Mutating an antibody Fv against a molybdate transport regulator

The target was the molybdate transport system regulatory protein from Betaproteobacteria, possibly just one domain of it: MNRLPATLTAIEREGAITLLEADALGHTVSLTLLVTSFESIWQVGQQVTLAFKDTEVSLAKSLSGRISLRNRFPVTVESIDHGKVLTRVKLHLAGHPLFAVITTRAAHHLDLQAGDRIEALIKANEMAILE

The starting design was this Fv: VH: QVQLVQSGAEVKKPGSSVKVSCKASGYTFTNYAMHWVRQAPGQGLEWIGYILPHNGKTEYNQKFKDKATITADESTNTAYMELSSLRSEDTAVYYCARANGDNSYWGQGTLVTVSS VL: DIQMTQSPSTLSASVGDRVTITCSASSSVASIHWYQQKPGKAPKLLIYTIWRLASGVPARFSGSGSGTEFTLTISSLQPDDFATYYCHQPLGLLLTFGQGTKVEVK

HC and LC mark the binder's heavy and light chains, numbered sequentially rather than by an antibody scheme. Structures and outcomes alike came from computational assessment of the interface, not from experiments.

The site was a set of strands and their adjoining loops. The heavy chain lay against target A10, I11 and E12, reached the loop at target Q43 and V44, and placed CDR-H3 beside target E21 and T28. The light chain covered target D23, the stretch from L25 to H27, and a patch formed by R72, P74 and E119. Each step was made on the best design so far, called the working design, and was compared with it.

Step 1 was HC G101->H, and it scored far below the starting design. This CDR-H3 glycine had only grazed target T28. With histidine there, the complex could not be modelled reliably, so there were no new contacts to read. A plausible explanation was that the loop ran too close to the target to fit a ring. The glycine stayed.

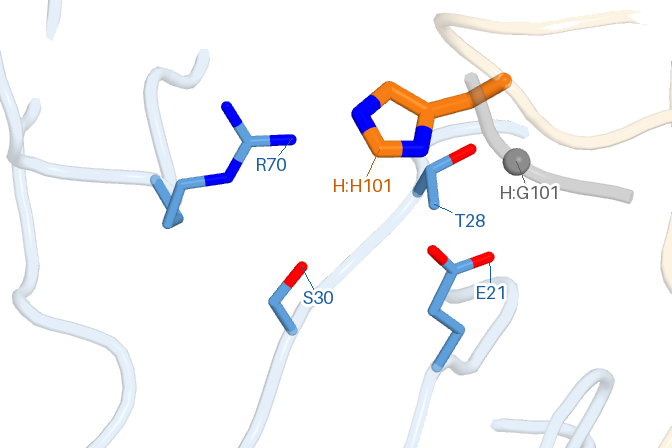
HC G101->H is shown with the old residue in gray, the new side chain in orange, and target E21, T28, S30 and R70 in blue. Dashes in these pictures mark polar contacts in a single prediction; the description keeps to bonds found in a majority of the models.

In step 2, LC A30->G, computed binding went up. The alanine in CDR-L1 had rested against target L25 while its backbone hydrogen-bonded to target H27. Glycine kept the hydrogen bond and gave up the packing, so the contacts alone did not explain the gain. Its greater backbone freedom may have let the loop settle more comfortably. This became the working design.

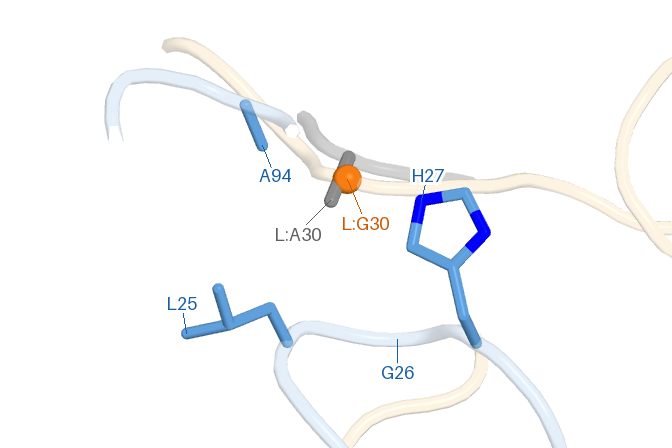
LC A30->G is shown beside target L25, G26, H27 and A94.

Step 3 combined LC S31->I/I50->V/G92->R, and the variant was much less likely to bind, by the model. Beforehand, LC S31 had lain against target G26 and H27, LC I50 in CDR-L2 had skimmed target H27 and P74, and LC G92 in CDR-L3 had made a backbone hydrogen bond to target D23. No dependable binding position emerged afterward. Added bulk at LC 31 or 92 could have crowded these close approaches, but no single mutation could be blamed. All three were dropped.

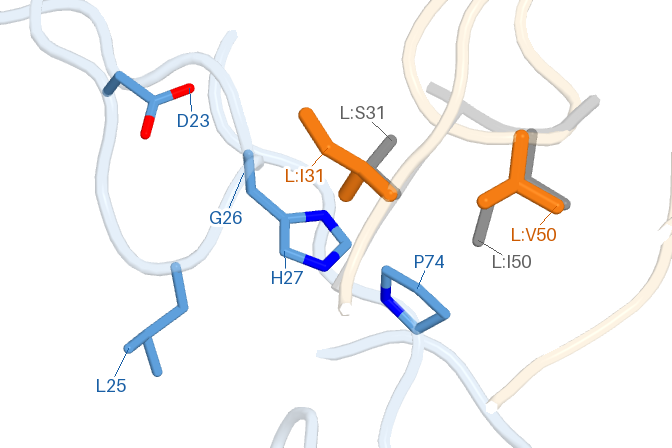
LC S31->I/I50->V is overlaid on the earlier design's pose, with target D23, L25, G26, H27 and P74.

With HC G101->T in step 4, computed binding went down sharply. Glycine had been in only marginal contact with target E21 and T28. Threonine did pack against T28, but elsewhere LC S31 lost its contact with target G26. The branched side chain may have propped CDR-H3 away from the strand and disturbed the seating of the light chain. The working design was unchanged.

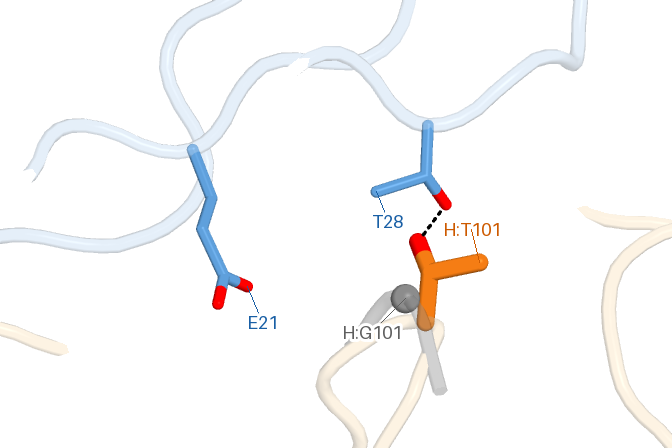
HC G101->T is shown next to target E21 and T28.

Step 5, LC G30->F/G92->D/L93->Y, scored far below the working design. The two glycines had made backbone hydrogen bonds to target H27 and D23 respectively, and LC L93 had touched target T9 and V44. The variant's placement was too uncertain to interpret. A ring at LC 30 might not have fitted, and an aspartate at LC 92 might have repelled target D23, though neither was tested alone. The set was discarded.

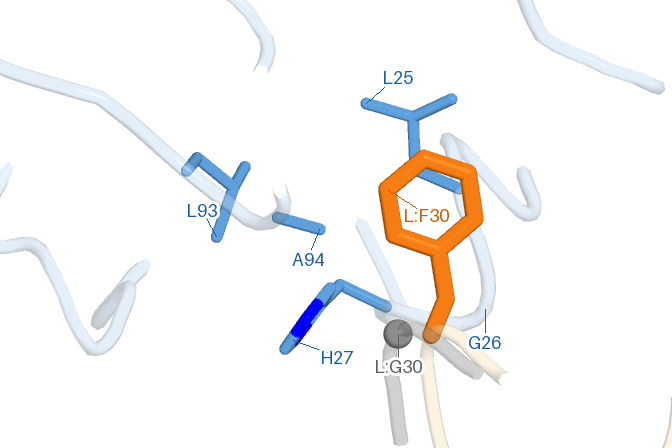
LC G30->F is superimposed on the earlier design's pose, near target L25, G26, H27, L93 and A94.

Step 6 introduced LC S31->N, which made the design more likely to bind, by the model. Asparagine preserved the serine's packing against target G26 and H27 and added a hydrogen bond to the G26 backbone. A small amide is a natural partner for exposed loop backbone, which may explain the gain.

Other contacts shifted too. LC R52 gained a salt bridge to target E119 and LC L91 met target L25, while LC L93 left target V44. HC N100 traded its hydrogen bond to target E21 for one to the backbone of target T9. The mutation was carried forward.

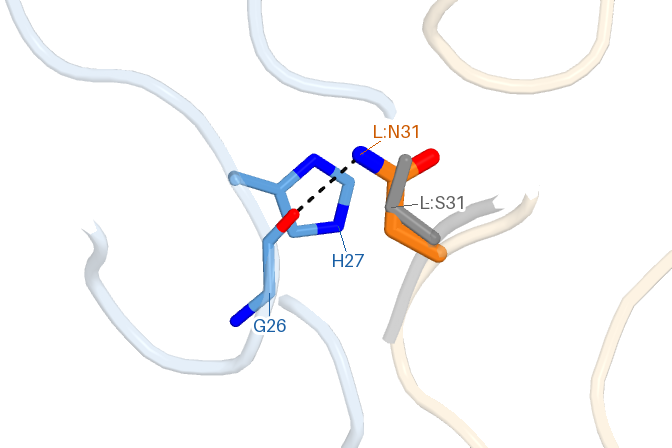
LC S31->N is shown with target G26 and H27.

Step 7, LC P90->S, left computed binding about level. The CDR-L3 proline had sat against target G26, whereas serine hydrogen-bonded to target D23, and neighboring LC L91 lost its packing with target L25. The polar gain and the packing losses may have roughly cancelled. The working design kept its proline.

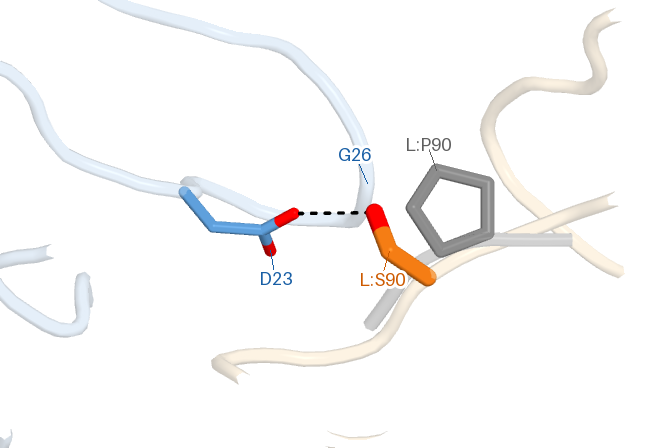
LC P90->S is shown with target D23 and G26.

In step 8, LC G30->K/N31->Y/L93->F, computed binding went far down. LC G30 and N31 had held target G26 and H27 through hydrogen bonds and close packing, and LC L93 had leaned on target T7 and T9. The model found no trustworthy arrangement for the variant. Large side chains in CDR-L1 were a reasonable suspect, but their effect could not be separated from that of the phenylalanine. None was kept.

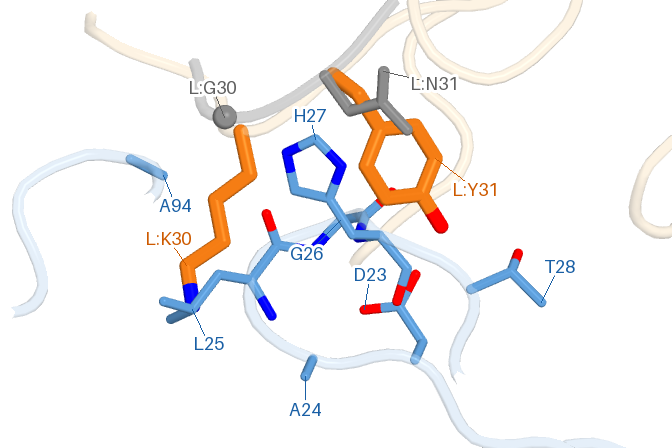
LC G30->K/N31->Y is laid over the earlier design's pose, with target D23, A24, L25, G26, H27, T28 and A94.

Step 9 joined HC A99->R/N100->R with LC P90->S, and it scored above the working design. HC A99 had made no lasting contact, but arginine there packed against target D23, formed a salt bridge with it and hydrogen-bonded to target T28. HC R100 gave up the asparagine's bond to the target T9 backbone and only brushed target E21. LC S90 again bonded to target D23 in place of the proline's contact with G26, and LC L91 again came off target L25.

Further along CDR-H3, the HC G101 backbone gained hydrogen bonds to target E21 and T28, and HC D102 gained one to T28. Positive charge probably suited this acidic surface. Because the serine alone had been neutral, the arginines looked like the likelier source of the gain, although neither was isolated. All three mutations entered the working design.

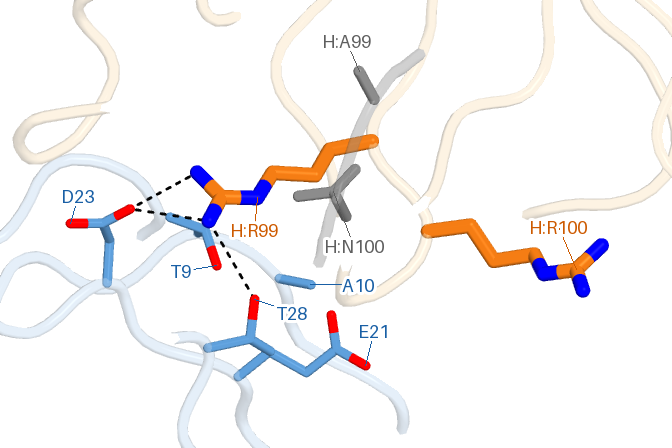
HC A99->R/N100->R is shown with target T9, A10, E21, D23 and T28.

Step 10 paired HC Y32->D with LC L91->T/G92->K, and the result was far less likely to bind, by the model. HC Y32 in CDR-H1 had covered target A10 and E12 and hydrogen-bonded to E12. LC L91 had scarcely reached target D23, to which the LC G92 backbone was bonded. The variant could not be placed with confidence. Losing the ring and putting an acid beside target E12 could both have hurt, as could a long side chain at LC 92. The set was rejected.

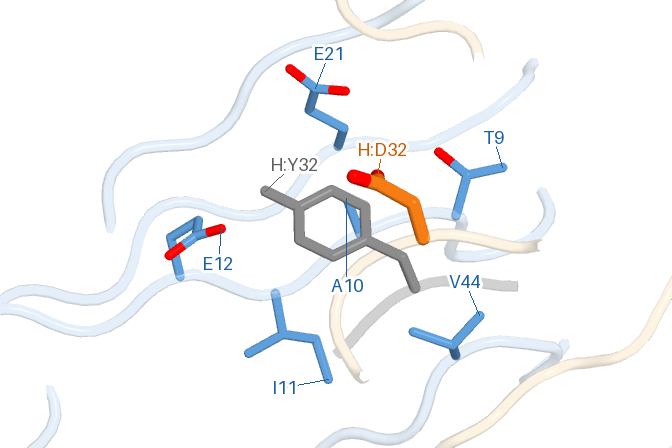
HC Y32->D is overlaid on the earlier design's pose, among target T9, A10, I11, E12, E21 and V44.

Step 11 was HC S104->Y, and computed binding went up. Neither serine nor tyrosine at this CDR-H3 position made steady contact with the target, so the contacts offered no explanation. An indirect effect on loop shape or chain pairing was possible but speculative. The tyrosine was retained.

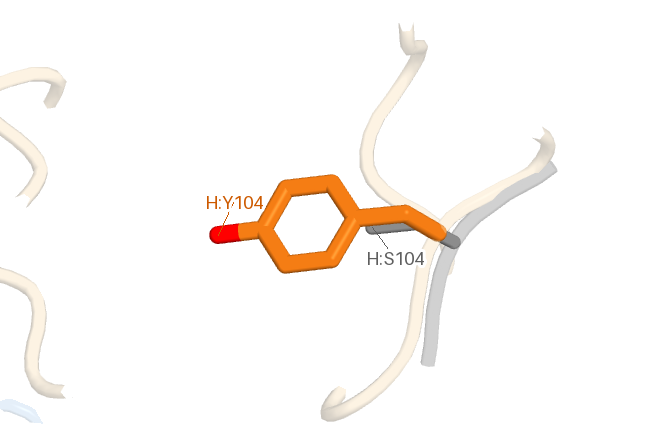
HC S104->Y is shown with no target residue near enough to draw.

Step 12, HC L52->F, scored below the working design. The CDR-H2 leucine had packed against target V44, and phenylalanine reached both V44 and Q43. HC N55 gained a hydrogen bond to target Q43 and LC L93 regained target V44, but HC H54 lost both its hydrogen bond and its packing with Q43. The larger ring may have displaced a histidine interaction worth more than the additions. Leucine stayed.

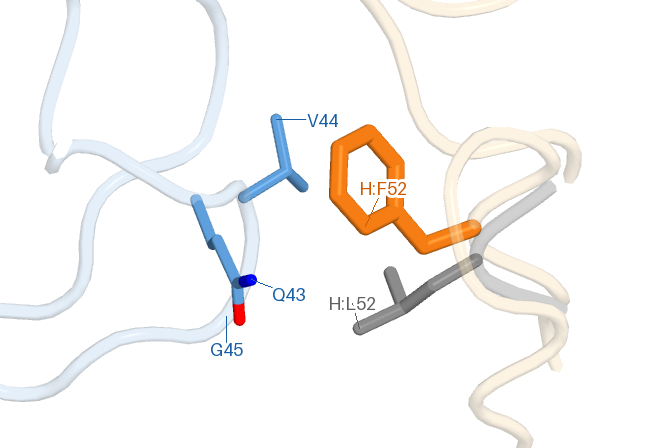
HC L52->F is shown beside target Q43, V44 and G45.

With HC Y32->R in step 13, computed binding went down. Arginine still touched target A10 and formed a salt bridge with target E21, but the tyrosine's packing and hydrogen bond with target E12 disappeared. HC H54 also lost its hydrogen bond to target Q43. Complementary charge apparently did not compensate for a well-seated aromatic ring, and the mutation was not kept.

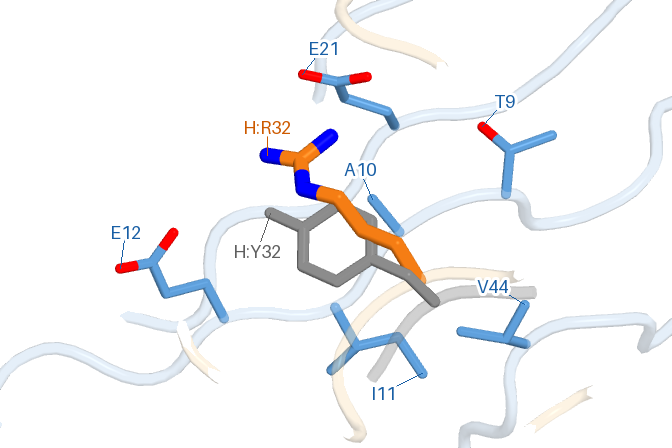
HC Y32->R is shown with target T9, A10, I11, E12, E21 and V44.

Step 14, HC G101->S, scored about even with the working design. Serine preserved the backbone hydrogen bonds to target E21 and T28 and added a side-chain bond to E21, with no clear net benefit. This fitted the idea that only small residues had room here, although histidine and threonine had been tried before the rest of CDR-H3 changed. Glycine remained.

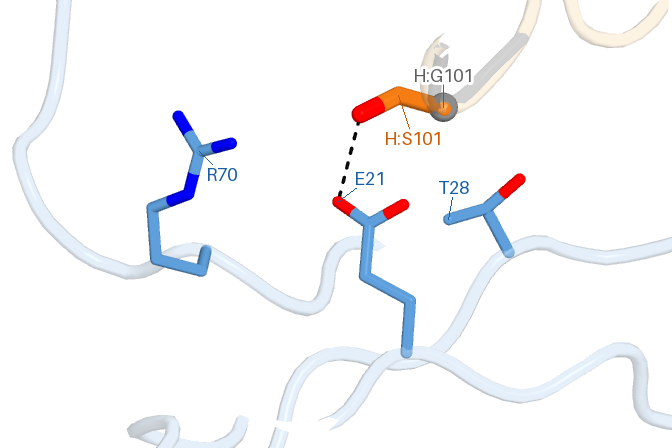
HC G101->S is shown near target E21, T28 and R70.

The best design overall was the one from step 11, carrying HC A99->R/N100->R/S104->Y and LC A30->G/S31->N/P90->S. It scored far above the start, and its interface was predicted with confidence.

Its sequence was: VH: QVQLVQSGAEVKKPGSSVKVSCKASGYTFTNYAMHWVRQAPGQGLEWIGYILPHNGKTEYNQKFKDKATITADESTNTAYMELSSLRSEDTAVYYCARRRGDNYYWGQGTLVTVSS VL: DIQMTQSPSTLSASVGDRVTITCSASSSVGNIHWYQQKPGKAPKLLIYTIWRLASGVPARFSGSGSGTEFTLTISSLQPDDFATYYCHQSLGLLLTFGQGTKVEVK

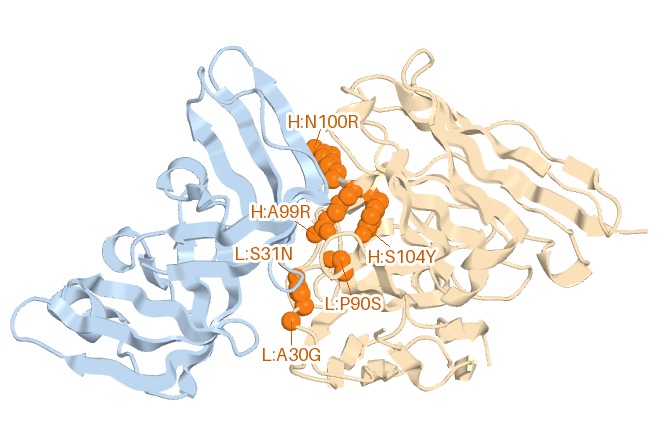
The whole final complex is shown with the target in pale blue, the binder in pale orange, and the side chains that differ from the start as orange spheres.

On the heavy chain, the predictions favored a positively charged CDR-H3 facing target E21, D23 and T28, with HC R99 reaching D23 and a glycine or serine at HC 101 letting the backbone bond to the strands. They preferred tyrosine at HC 32 against target A10 and E12, next to the unmutated HC N31 on the target I11 backbone. Leucine at HC 52 suited target V44 while leaving Q43 to HC H54. Tyrosine at HC 104 was favored for reasons the contacts did not reveal.

On the light chain, the predictions favored small or polar residues along target D23 to H27: glycine at LC 30 and asparagine at LC 31, with serine or proline tolerated at LC 90. LC G92 supplied a backbone bond to target D23, and LC L93 covered target T7 and T9. LC W51 and R52 held the patch around target R72, P74 and E119, but were never varied.

The predictions disfavored bulky or branched residues at HC 101, phenylalanine at HC 52 and a charged replacement for HC Y32. Large side chains at LC 30 or 31 and charged ones at LC 92 also looked risky, though they appeared only in combinations. A new contact tended not to improve computed binding when it displaced a well-placed existing one.